The target was a DUF304 domain-containing protein from Streptomycetaceae, and the sequence used may represent just one of its domains.

Target sequence: MPEPLYDRTSRLCAWDDLDPPLRAALQAEAETELLGDIAAVLVGCVETRSMPRRRPGVLSRLLGGGPLRASRTAVVLLPRHLLVAVTDVRTGTTSACSGRLGDITVTEVDQRLAVDSGVSVTTRWSDSSEASSLHIGLGDDPAGASFRGRLRHAVQAAKSS

The starting binder was a 125-residue nanobody (VHH): EVQLLESGGGEVQPGGSLRLSCAASGFTVSDNIMSWYRQAPGKQREWVSTIYSDGTKQYAESVKGRFTISRDNAKNTLYLQMSSLRAEDTAVYYCAKSIIRRWGGSPIRVMVDYWGQGTLVTVKP

Predicted complex (target, then binder):
Amino acid sequence: MPEPLYDRTSRLCAWDDLDPPLRAALQAEAETELLGDIAAVLVGCVETRSMPRRRPGVLSRLLGGGPLRASRTAVVLLPRHLLVAVTDVRTGTTSACSGRLGDITVTEVDQRLAVDSGVSVTTRWSDSSEASSLHIGLGDDPAGASFRGRLRHAVQAAKSS
Amino acid sequence: EVQLLESGGGEVQPGGSLRLSCAASGFTVSDNIMSWYRQAPGKQREWVSTIYSDGTKQYAESVKGRFTISRDNAKNTLYLQMSSLRAEDTAVYYCAKSIIRRWGGSPIRVMVDYWGQGTLVTVKP
């Protein structure tokens, strides 16, 4: 099996325990997209640290090559929305976007290919006019597994209108 | 210039099968990320399947086990083999050439670069 691209560690966290740049970016995203008060309606929150492996495997060529960079990712689940923020550890640059749970398709990566731990989420993200797929890294740990299950459940529930 | 021309759509009974084709020109299919999307009436366009340049394949959960993406490099053509079709599979299906963008450090975004014109698949009730 190919080697993973990243070593990832997830932790479920309270809103106030998120890394401050991630929390600030998610607050700004919620304000821009009129999603309400995150703290008041939070369903779930996970923070993931992603550390690149020194010798990326065959999969790094799939993803366009170039140096992989360490990052911190927050994923926040609201009753009707999913929010994602990421900070590049080297530069401190932080980006955020959101999508409606009712419009989300979640896919898992084939384990035989050892494609990076996490989930692929396809939707019309708030920062794009067209649908796109975002791979959201999650640890192969209890926190990552717990959040993954909660996300799938929430997407299924949102589509049962 | 890039062109993507879909064909193979039509009417089919529930449980039936269809194979969609997408003839590509202006680039090499095997050197690029290729995808299928679909849009049902009154709904947003949704991702169906992707094949990466190394042949790695991904599928939306709703079609996994029923649809197969493939390509013929000699004909520069992308395919979607659909089986066990259901009424909810009724949609216009689009071929797409995709590109990877980095988004922050870790998340990787796959975005559509070019769209085909679409081919209609109708699964009768």

The site lay mostly on the target's strands, around V84 to V86, S95 to C97 and S132 to H135. Loops carrying L63, R124, D127 and E130 also took part, as did a helical stretch with R112 and L113. All structures and outcomes here were computed rather than measured, and real binding may differ.

The starting nanobody engaged mainly through CDR3. Its W103 lay against the strands, its R109 formed a salt bridge with target D127, and its I108 and V110 made backbone-to-backbone hydrogen bonds with target H135 and S133, respectively. Each candidate was made from the template, meaning the best design at that point.

## Candidate 1

Changing R to N at position 109 in CDR3 reduced predicted binding. The arginine had paired with target D127 and rested against S132. Asparagine is shorter and neutral, so it probably could not replace that salt bridge, although the mutant could not be placed reliably enough to check. The starting design remained the template.

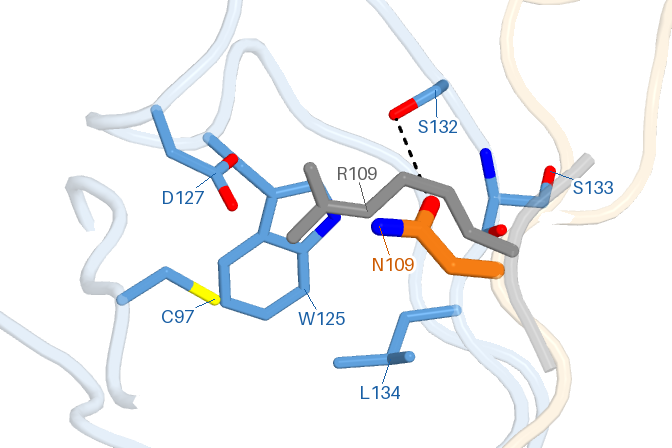
R to N at position 109, with the old side chain in gray, the new one in orange, and target residues including D127 and S132 in blue. The close-ups each come from a single predicted structure, whose polar contacts are dashed; the discussion ignores those that don't recur across predictions.

## Candidate 2

This candidate combined D to I at position 54 in CDR2 with W to Y at position 103 in CDR3, and it came out behind in the prediction. Binder D54 had no consistent partner, whereas W103 contacted target V84, V86, S95, A96, C97 and L134 and hydrogen-bonded to D127. Tyrosine's smaller ring may have covered this largely nonpolar patch less well. However, the modelled complex was uncertain and the mutations were not separated. Neither was kept.

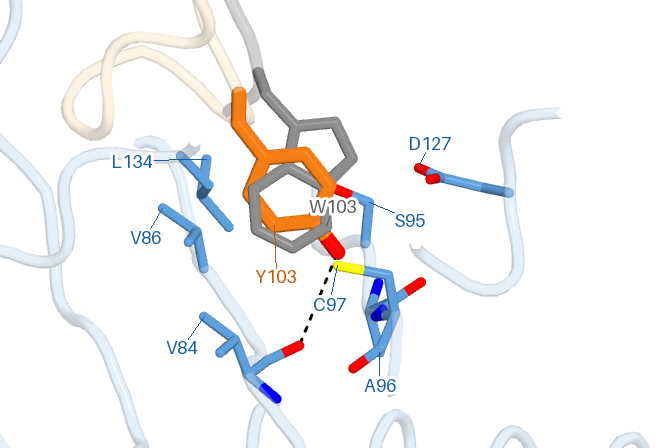
W to Y at position 103, with target V84, V86, C97, D127 and L134.

## Candidate 3

With S to T at position 53 in CDR2 and S to G at position 106 in CDR3, predicted binding improved. Binder S53 had made no regular contact, and T53 just grazed target L62. Position 106 gave up a hydrogen bond to target R8, leaving glycine in faint contact with target Y6 and S71. In the framework, binder R45 gained a salt bridge with target E130.

Glycine allows backbone angles that other residues disfavor, which may have helped CDR3 settle, but either mutation could have supplied the gain. Both were carried into the new template.

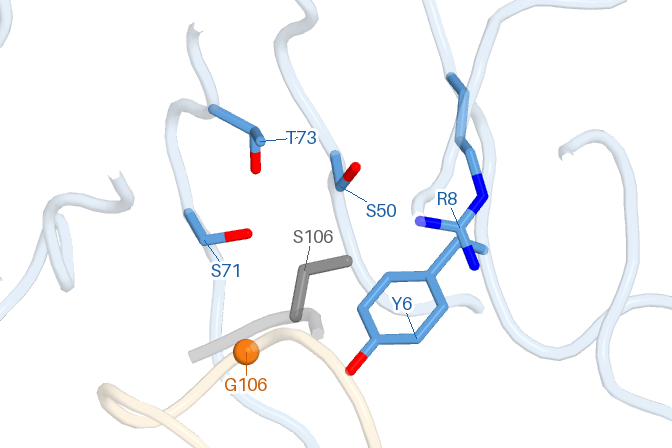
S to G at position 106, near target Y6, R8 and S71.

## Candidate 4

Predicted binding fell sharply after the mutation of W to R at position 103, and no dependable binding arrangement emerged. Tryptophan had offered a broad ring to target V84, V86 and L134 while hydrogen-bonding to D127. Arginine could in principle pair with that aspartate, but a flexible, charged side chain was probably a poor match for the nonpolar surface beside it. The template kept W103.

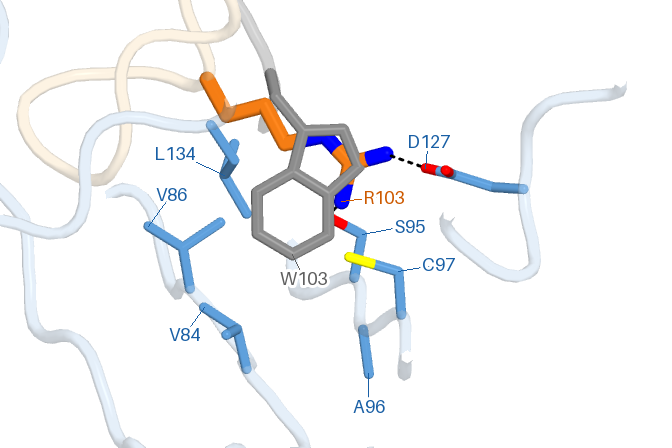
W to R at position 103, among target V84, V86, D127 and L134.

## Candidate 5

The mutation Y to V at position 52 in CDR2 left predicted binding essentially unchanged. The tyrosine had only brushed target L113, while valine sat against target R112. Binder I100 gained contact with target L59, but binder Q44 and R45 lost their respective contacts with target R124 and E130. These shifts may have offset one another, and the mutation was not adopted.

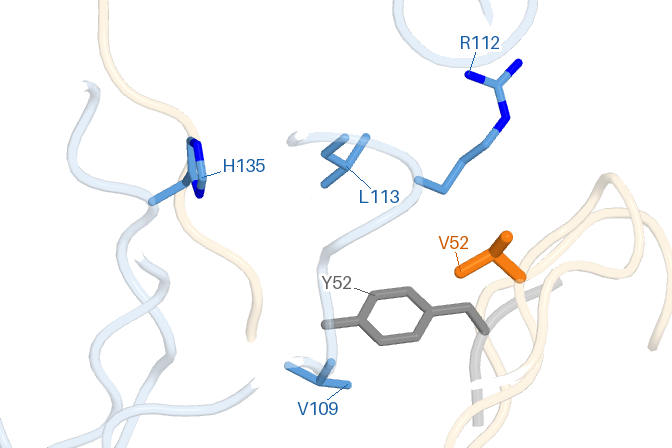
Y to V at position 52, with target R112, L113 and H135.

## Candidate 6

Pairing T to R at position 56 in CDR2 with W to Y at position 103 put this candidate behind in the prediction. Binder T56 had lightly touched target D110 and R112, so an arginine there might have met either charge, but the new contacts could not be established. Both this candidate and candidate 2 carried Y103, which suggested that losing the larger ring was costly, though neither isolated it. The template was retained.

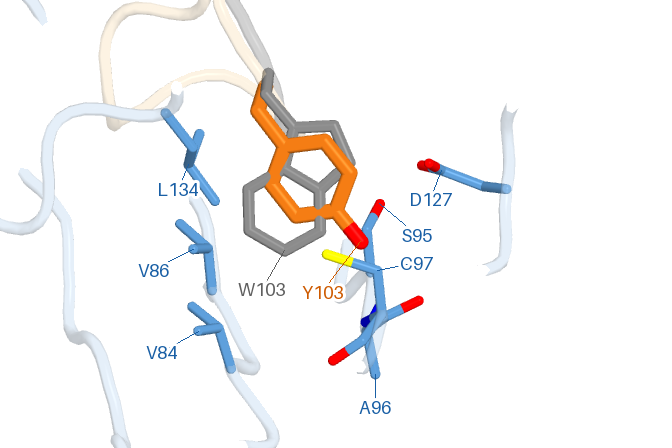
W to Y at position 103, beside target V86, S95, A96, C97 and D127.

## Candidate 7

The CDR3 mutations P to E at position 107 and V to L at position 110 together reduced predicted binding. Binder E107 preserved proline's contact with target V86, adding a salt bridge to target R8 and hydrogen bonds to T73 and the G137 backbone. Binder L110 kept the backbone bond to target S133 and also packed against it. Elsewhere, new packing appeared on target L62, L113 and W125, while binder Q44 and R45 lost their contacts with target R124 and E130.

The added contacts therefore did not make a better design. Losing proline's rigidity or enlarging position 110 may have outweighed them, and both mutations were dropped.

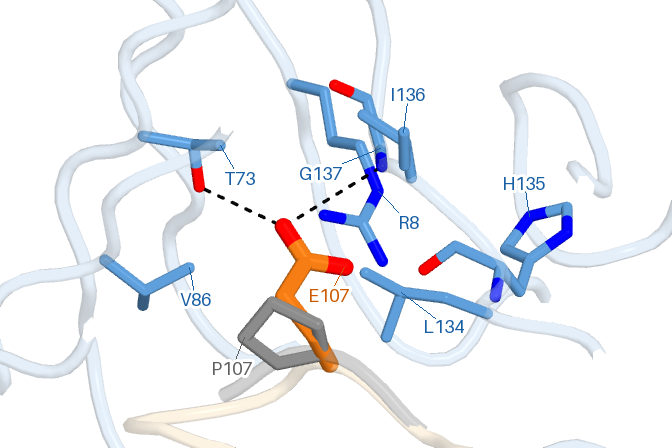
P to E at position 107, with target R8, T73, V86 and G137.

## Candidate 8

After the mutation of K to T at position 57 in CDR2, the design came out about level in the prediction. Neither side chain made lasting contact with the target, which plausibly explained why removing the charge mattered little. Binder Y52 picked up packing against target D110 without a clear benefit, and the template stayed as it was.

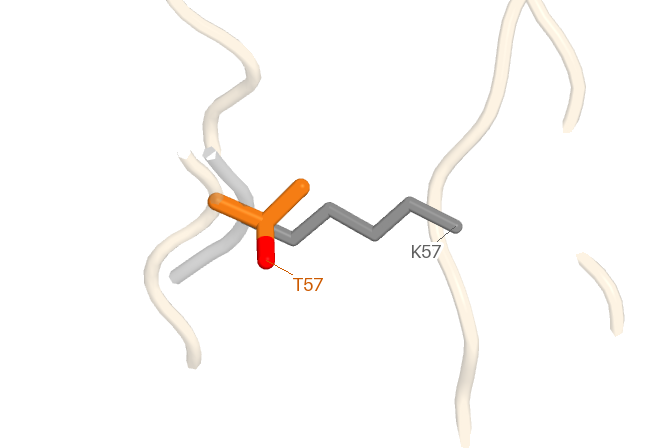
K to T at position 57, with no target residue near enough to be drawn.

## Candidate 9

Predicted binding was about the same with Y to N at position 59 in CDR2. The tyrosine had no stable partner, and asparagine only skimmed target T107. This position appeared too peripheral for the loss of a ring to matter much. The mutation was not carried forward.

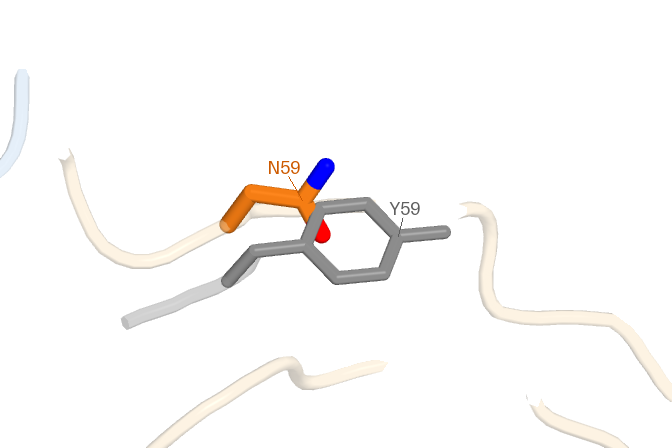
Y to N at position 59, with no target residue within drawing range.

## Candidate 10

A candidate carrying R to S at position 109 came out far behind in the prediction, with no trustworthy placement on the target. Serine can form hydrogen bonds, but it lacks the charge and reach that had let arginine pair with target D127 and lie along S132. As with asparagine, losing those interactions was the likely cause. R109 stayed in the template.

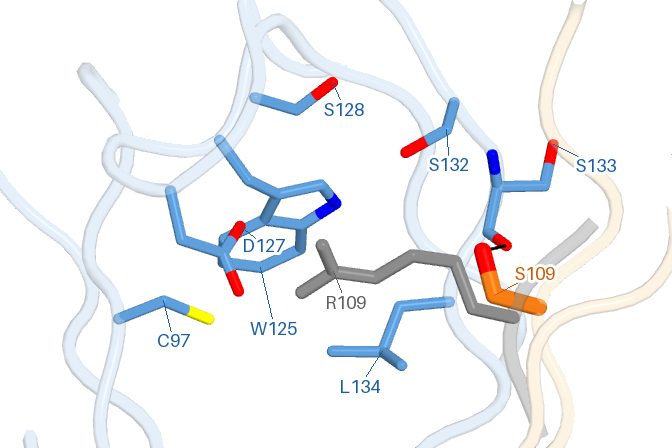
R to S at position 109, near target W125, D127 and S132.

## Candidate 11

Combining T to S at position 56 with V to L at position 110 reduced predicted binding. Binder T56 had been at the fringe of target D110 and R112, whereas V110 had bonded through its backbone to target S133. The mutant's contacts were too uncertain to interpret. L110, shared with candidate 7, was the likelier cause, but S56 could not be excluded. Neither was kept.

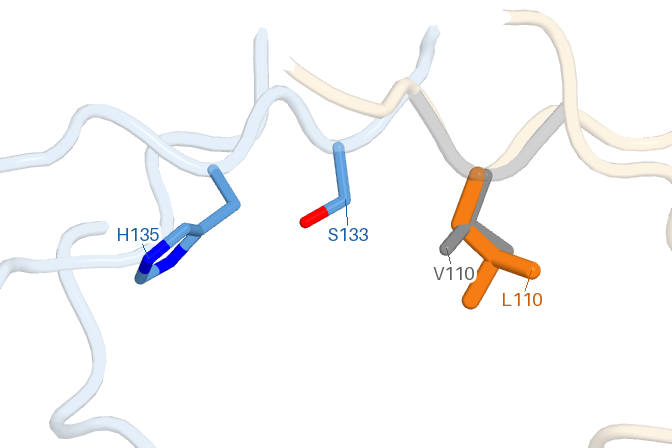
V to L at position 110, beside target S133 and H135.

## Candidate 12

Changing R to F at position 109 greatly reduced predicted binding and left the complex poorly defined. Phenylalanine offered bulk but no means of forming the salt bridge with target D127. Since asparagine, serine and now a large nonpolar ring had all fallen short, the position seemed to need arginine's combination of length and positive charge. The template was unchanged.

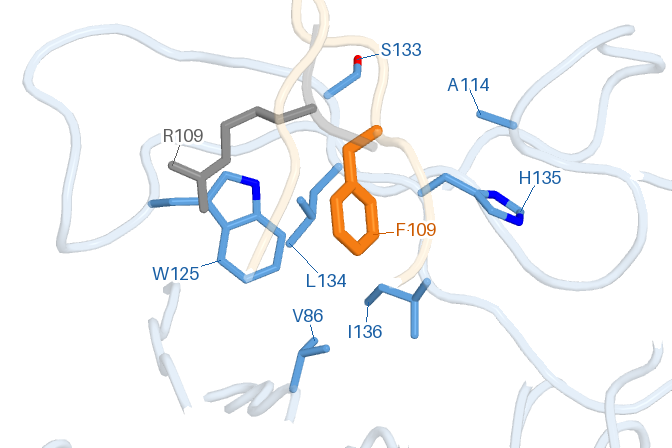
R to F at position 109, with target V86, W125 and L134.

## Candidate 13

With R to L at position 102 and V to L at position 110, both in CDR3, the design came out behind in the prediction. In the template, binder R102 hydrogen-bonded to the backbone of target G66 and leaned on L68. A leucine side chain could offer packing but not that bond. Without a reliable model of the complex, this possible loss could not be separated from the effect of L110 at the pairing with target S133. Both mutations were set aside.

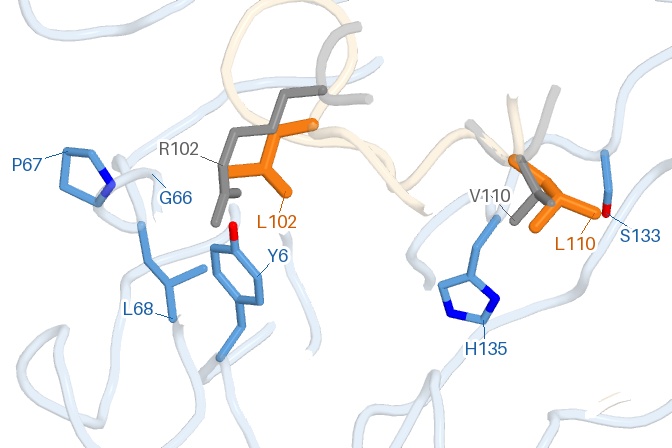
R to L at position 102 and V to L at position 110, with target G66, L68, S133 and H135.

## Candidate 14

The mutation V to P at position 112 in CDR3 greatly improved predicted binding. Valine had made no persistent contact, whereas proline packed against target E130. Binder Y52 also gained packing on target D110, and binder I108 on target L113. Binder D54 came close to target D110, a potentially unfavorable meeting of negative charges.

Proline restricts the backbone, so besides adding its own contact it may have held CDR3 in a shape suited to the site. This candidate became the template.

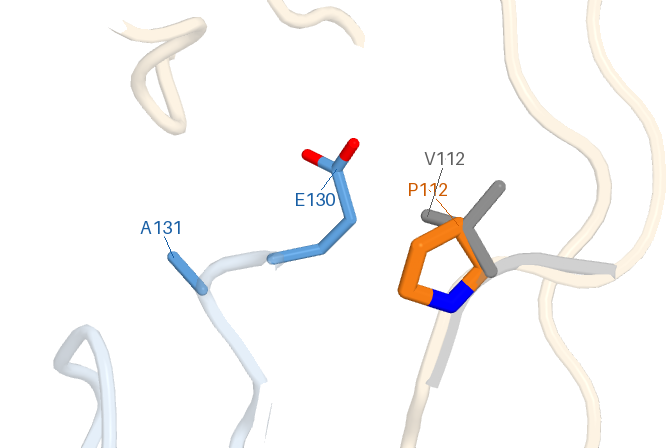
V to P at position 112, next to target E130 and A131.

## Candidate 15

Together, I to L at position 100 in CDR3 and V to L at position 110 came out far behind the new template in the prediction. Locally little changed: position 100 still touched target L63, and position 110 kept its backbone bond to target S133. However, binder Y52, I108 and P112 lost their packing on target D110, L113 and E130, respectively. Each mutation removed a branch close to the backbone, and either might have altered how the loop sat. Neither was adopted.

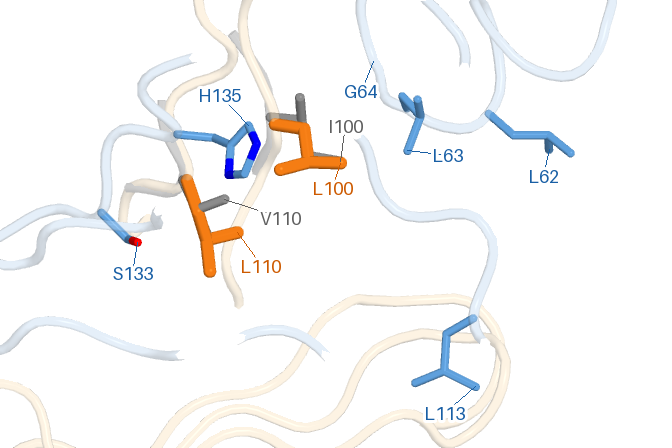
I to L at position 100 and V to L at position 110, with target L63, L113, S133 and H135.

## Candidate 16

Predicted binding was much reduced by V to L at position 110 combined with M to Q at position 111 in CDR3. The backbone bond to target S133 survived. Methionine had grazed target S132, and glutamine made similarly faint contact with S128, E130, A131 and S132. Binder W47 gained packing on target T107, but the hydrogen bonds from binder Y37 and R45 to target A131 and R124 disappeared, as did the packing of binder Y52 on target D110. This suggested a wider shift in the nanobody's seating, not attributable to either mutation alone. The template was kept.

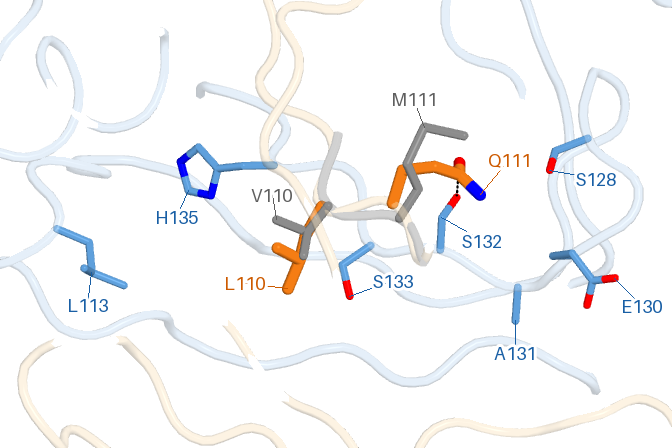
V to L at position 110 and M to Q at position 111, near target E130, A131, S132 and S133.

## Candidate 17

This candidate joined W to D at position 103 with G to Y at position 104 in CDR3, and it fell far behind in the prediction. Tryptophan's extensive packing and its bond to target D127 gave way to marginal contact with target V86 and L134. Binder G104 had skimmed target V86, D88 and S95, while Y104 packed against target D88 and T93. Binder G105 also gained a backbone hydrogen bond to target Y6. A ring at the neighboring position apparently could not compensate for leaving a small acid at the nonpolar patch, although losing glycine's flexibility may also have hurt. Both mutations were discarded.

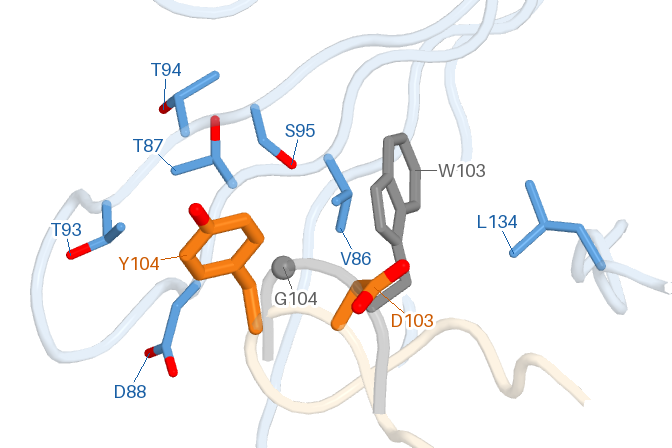
W to D at position 103 and G to Y at position 104, with target V86, D88, T93 and L134.

## Candidate 18

On its own, V to L at position 110 strongly reduced predicted binding. Leucine maintained the backbone bond with target S133 and added packing there. Yet binder R45 lost its backbone hydrogen bond to target R124 and its salt bridge with E130, and binder W47 lost contact with target T105.

Valine's compact, beta-branched side chain favors an extended backbone, and the longer leucine may have disturbed the fit enough to displace the framework. This result suggested that L110 had also burdened the earlier candidates carrying it, leaving the effects of their partner mutations unresolved. The template kept V110.

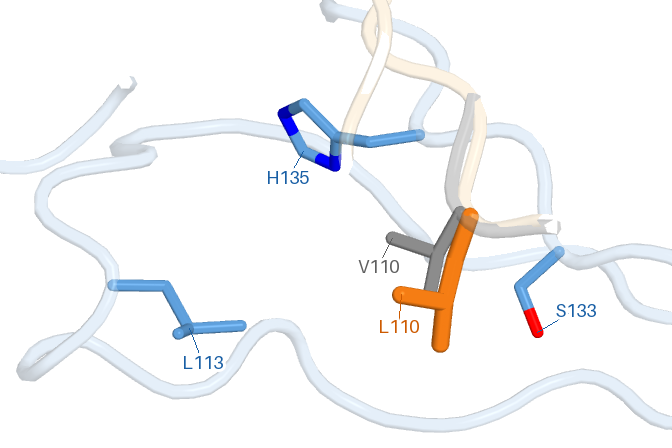
V to L at position 110, with target L113, S133 and H135.

## The resulting design

Candidate 14 was the best overall and came out far ahead of the starting nanobody in the prediction, with a confidently modelled interface. It carried S to T at position 53, S to G at position 106 and V to P at position 112.

Final sequence: EVQLLESGGGEVQPGGSLRLSCAASGFTVSDNIMSWYRQAPGKQREWVSTIYTDGTKQYAESVKGRFTISRDNAKNTLYLQMSSLRAEDTAVYYCAKSIIRRWGGGPIRVMPDYWGQGTLVTVKP

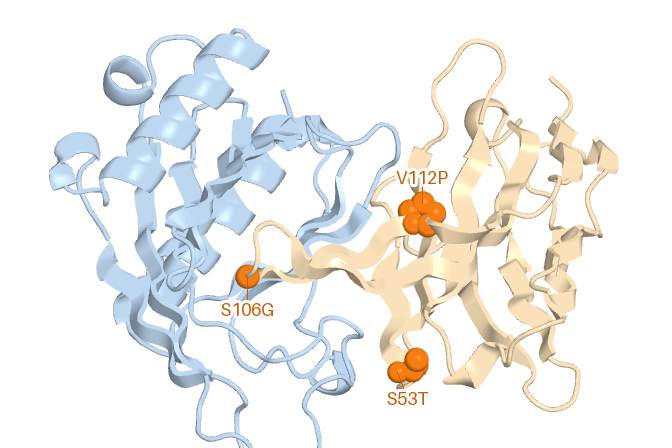
The whole final complex, with the target in pale blue, the binder in pale orange and the side chains that differ from the start as orange spheres.

## What the predictions favored

The predictions favored a CDR3 that paired its backbone with the target strand at S133 and H135, flanked by well-matched side chains. Binder position 103 suited tryptophan, whose broad ring covered the patch around target V86 and L134 while bonding to D127. Position 109 suited a long, positive arginine reaching the same aspartate, and position 110 suited compact valine. Proline at position 112, against target E130, gave the clearest gain, while T53 and G106 were supported only as a pair.

Binder I100 and I108 supplied nonpolar packing on target L63, and framework residues Y37, Q44, R45, W47 and W115 extended the interface around target T122, R124, E130 and A131. None of these was tested individually. The substitutions tried at binder positions 52, 57 and 59 made little difference on the template before P112.

The predictions disfavored neutral replacements for binder R109, arginine at position 103 and leucine at position 110. Tyrosine and aspartate at position 103 also fared poorly, though only alongside other mutations. New local contacts did not ensure better predicted binding, particularly when the framework lost its contacts with target R124 and E130.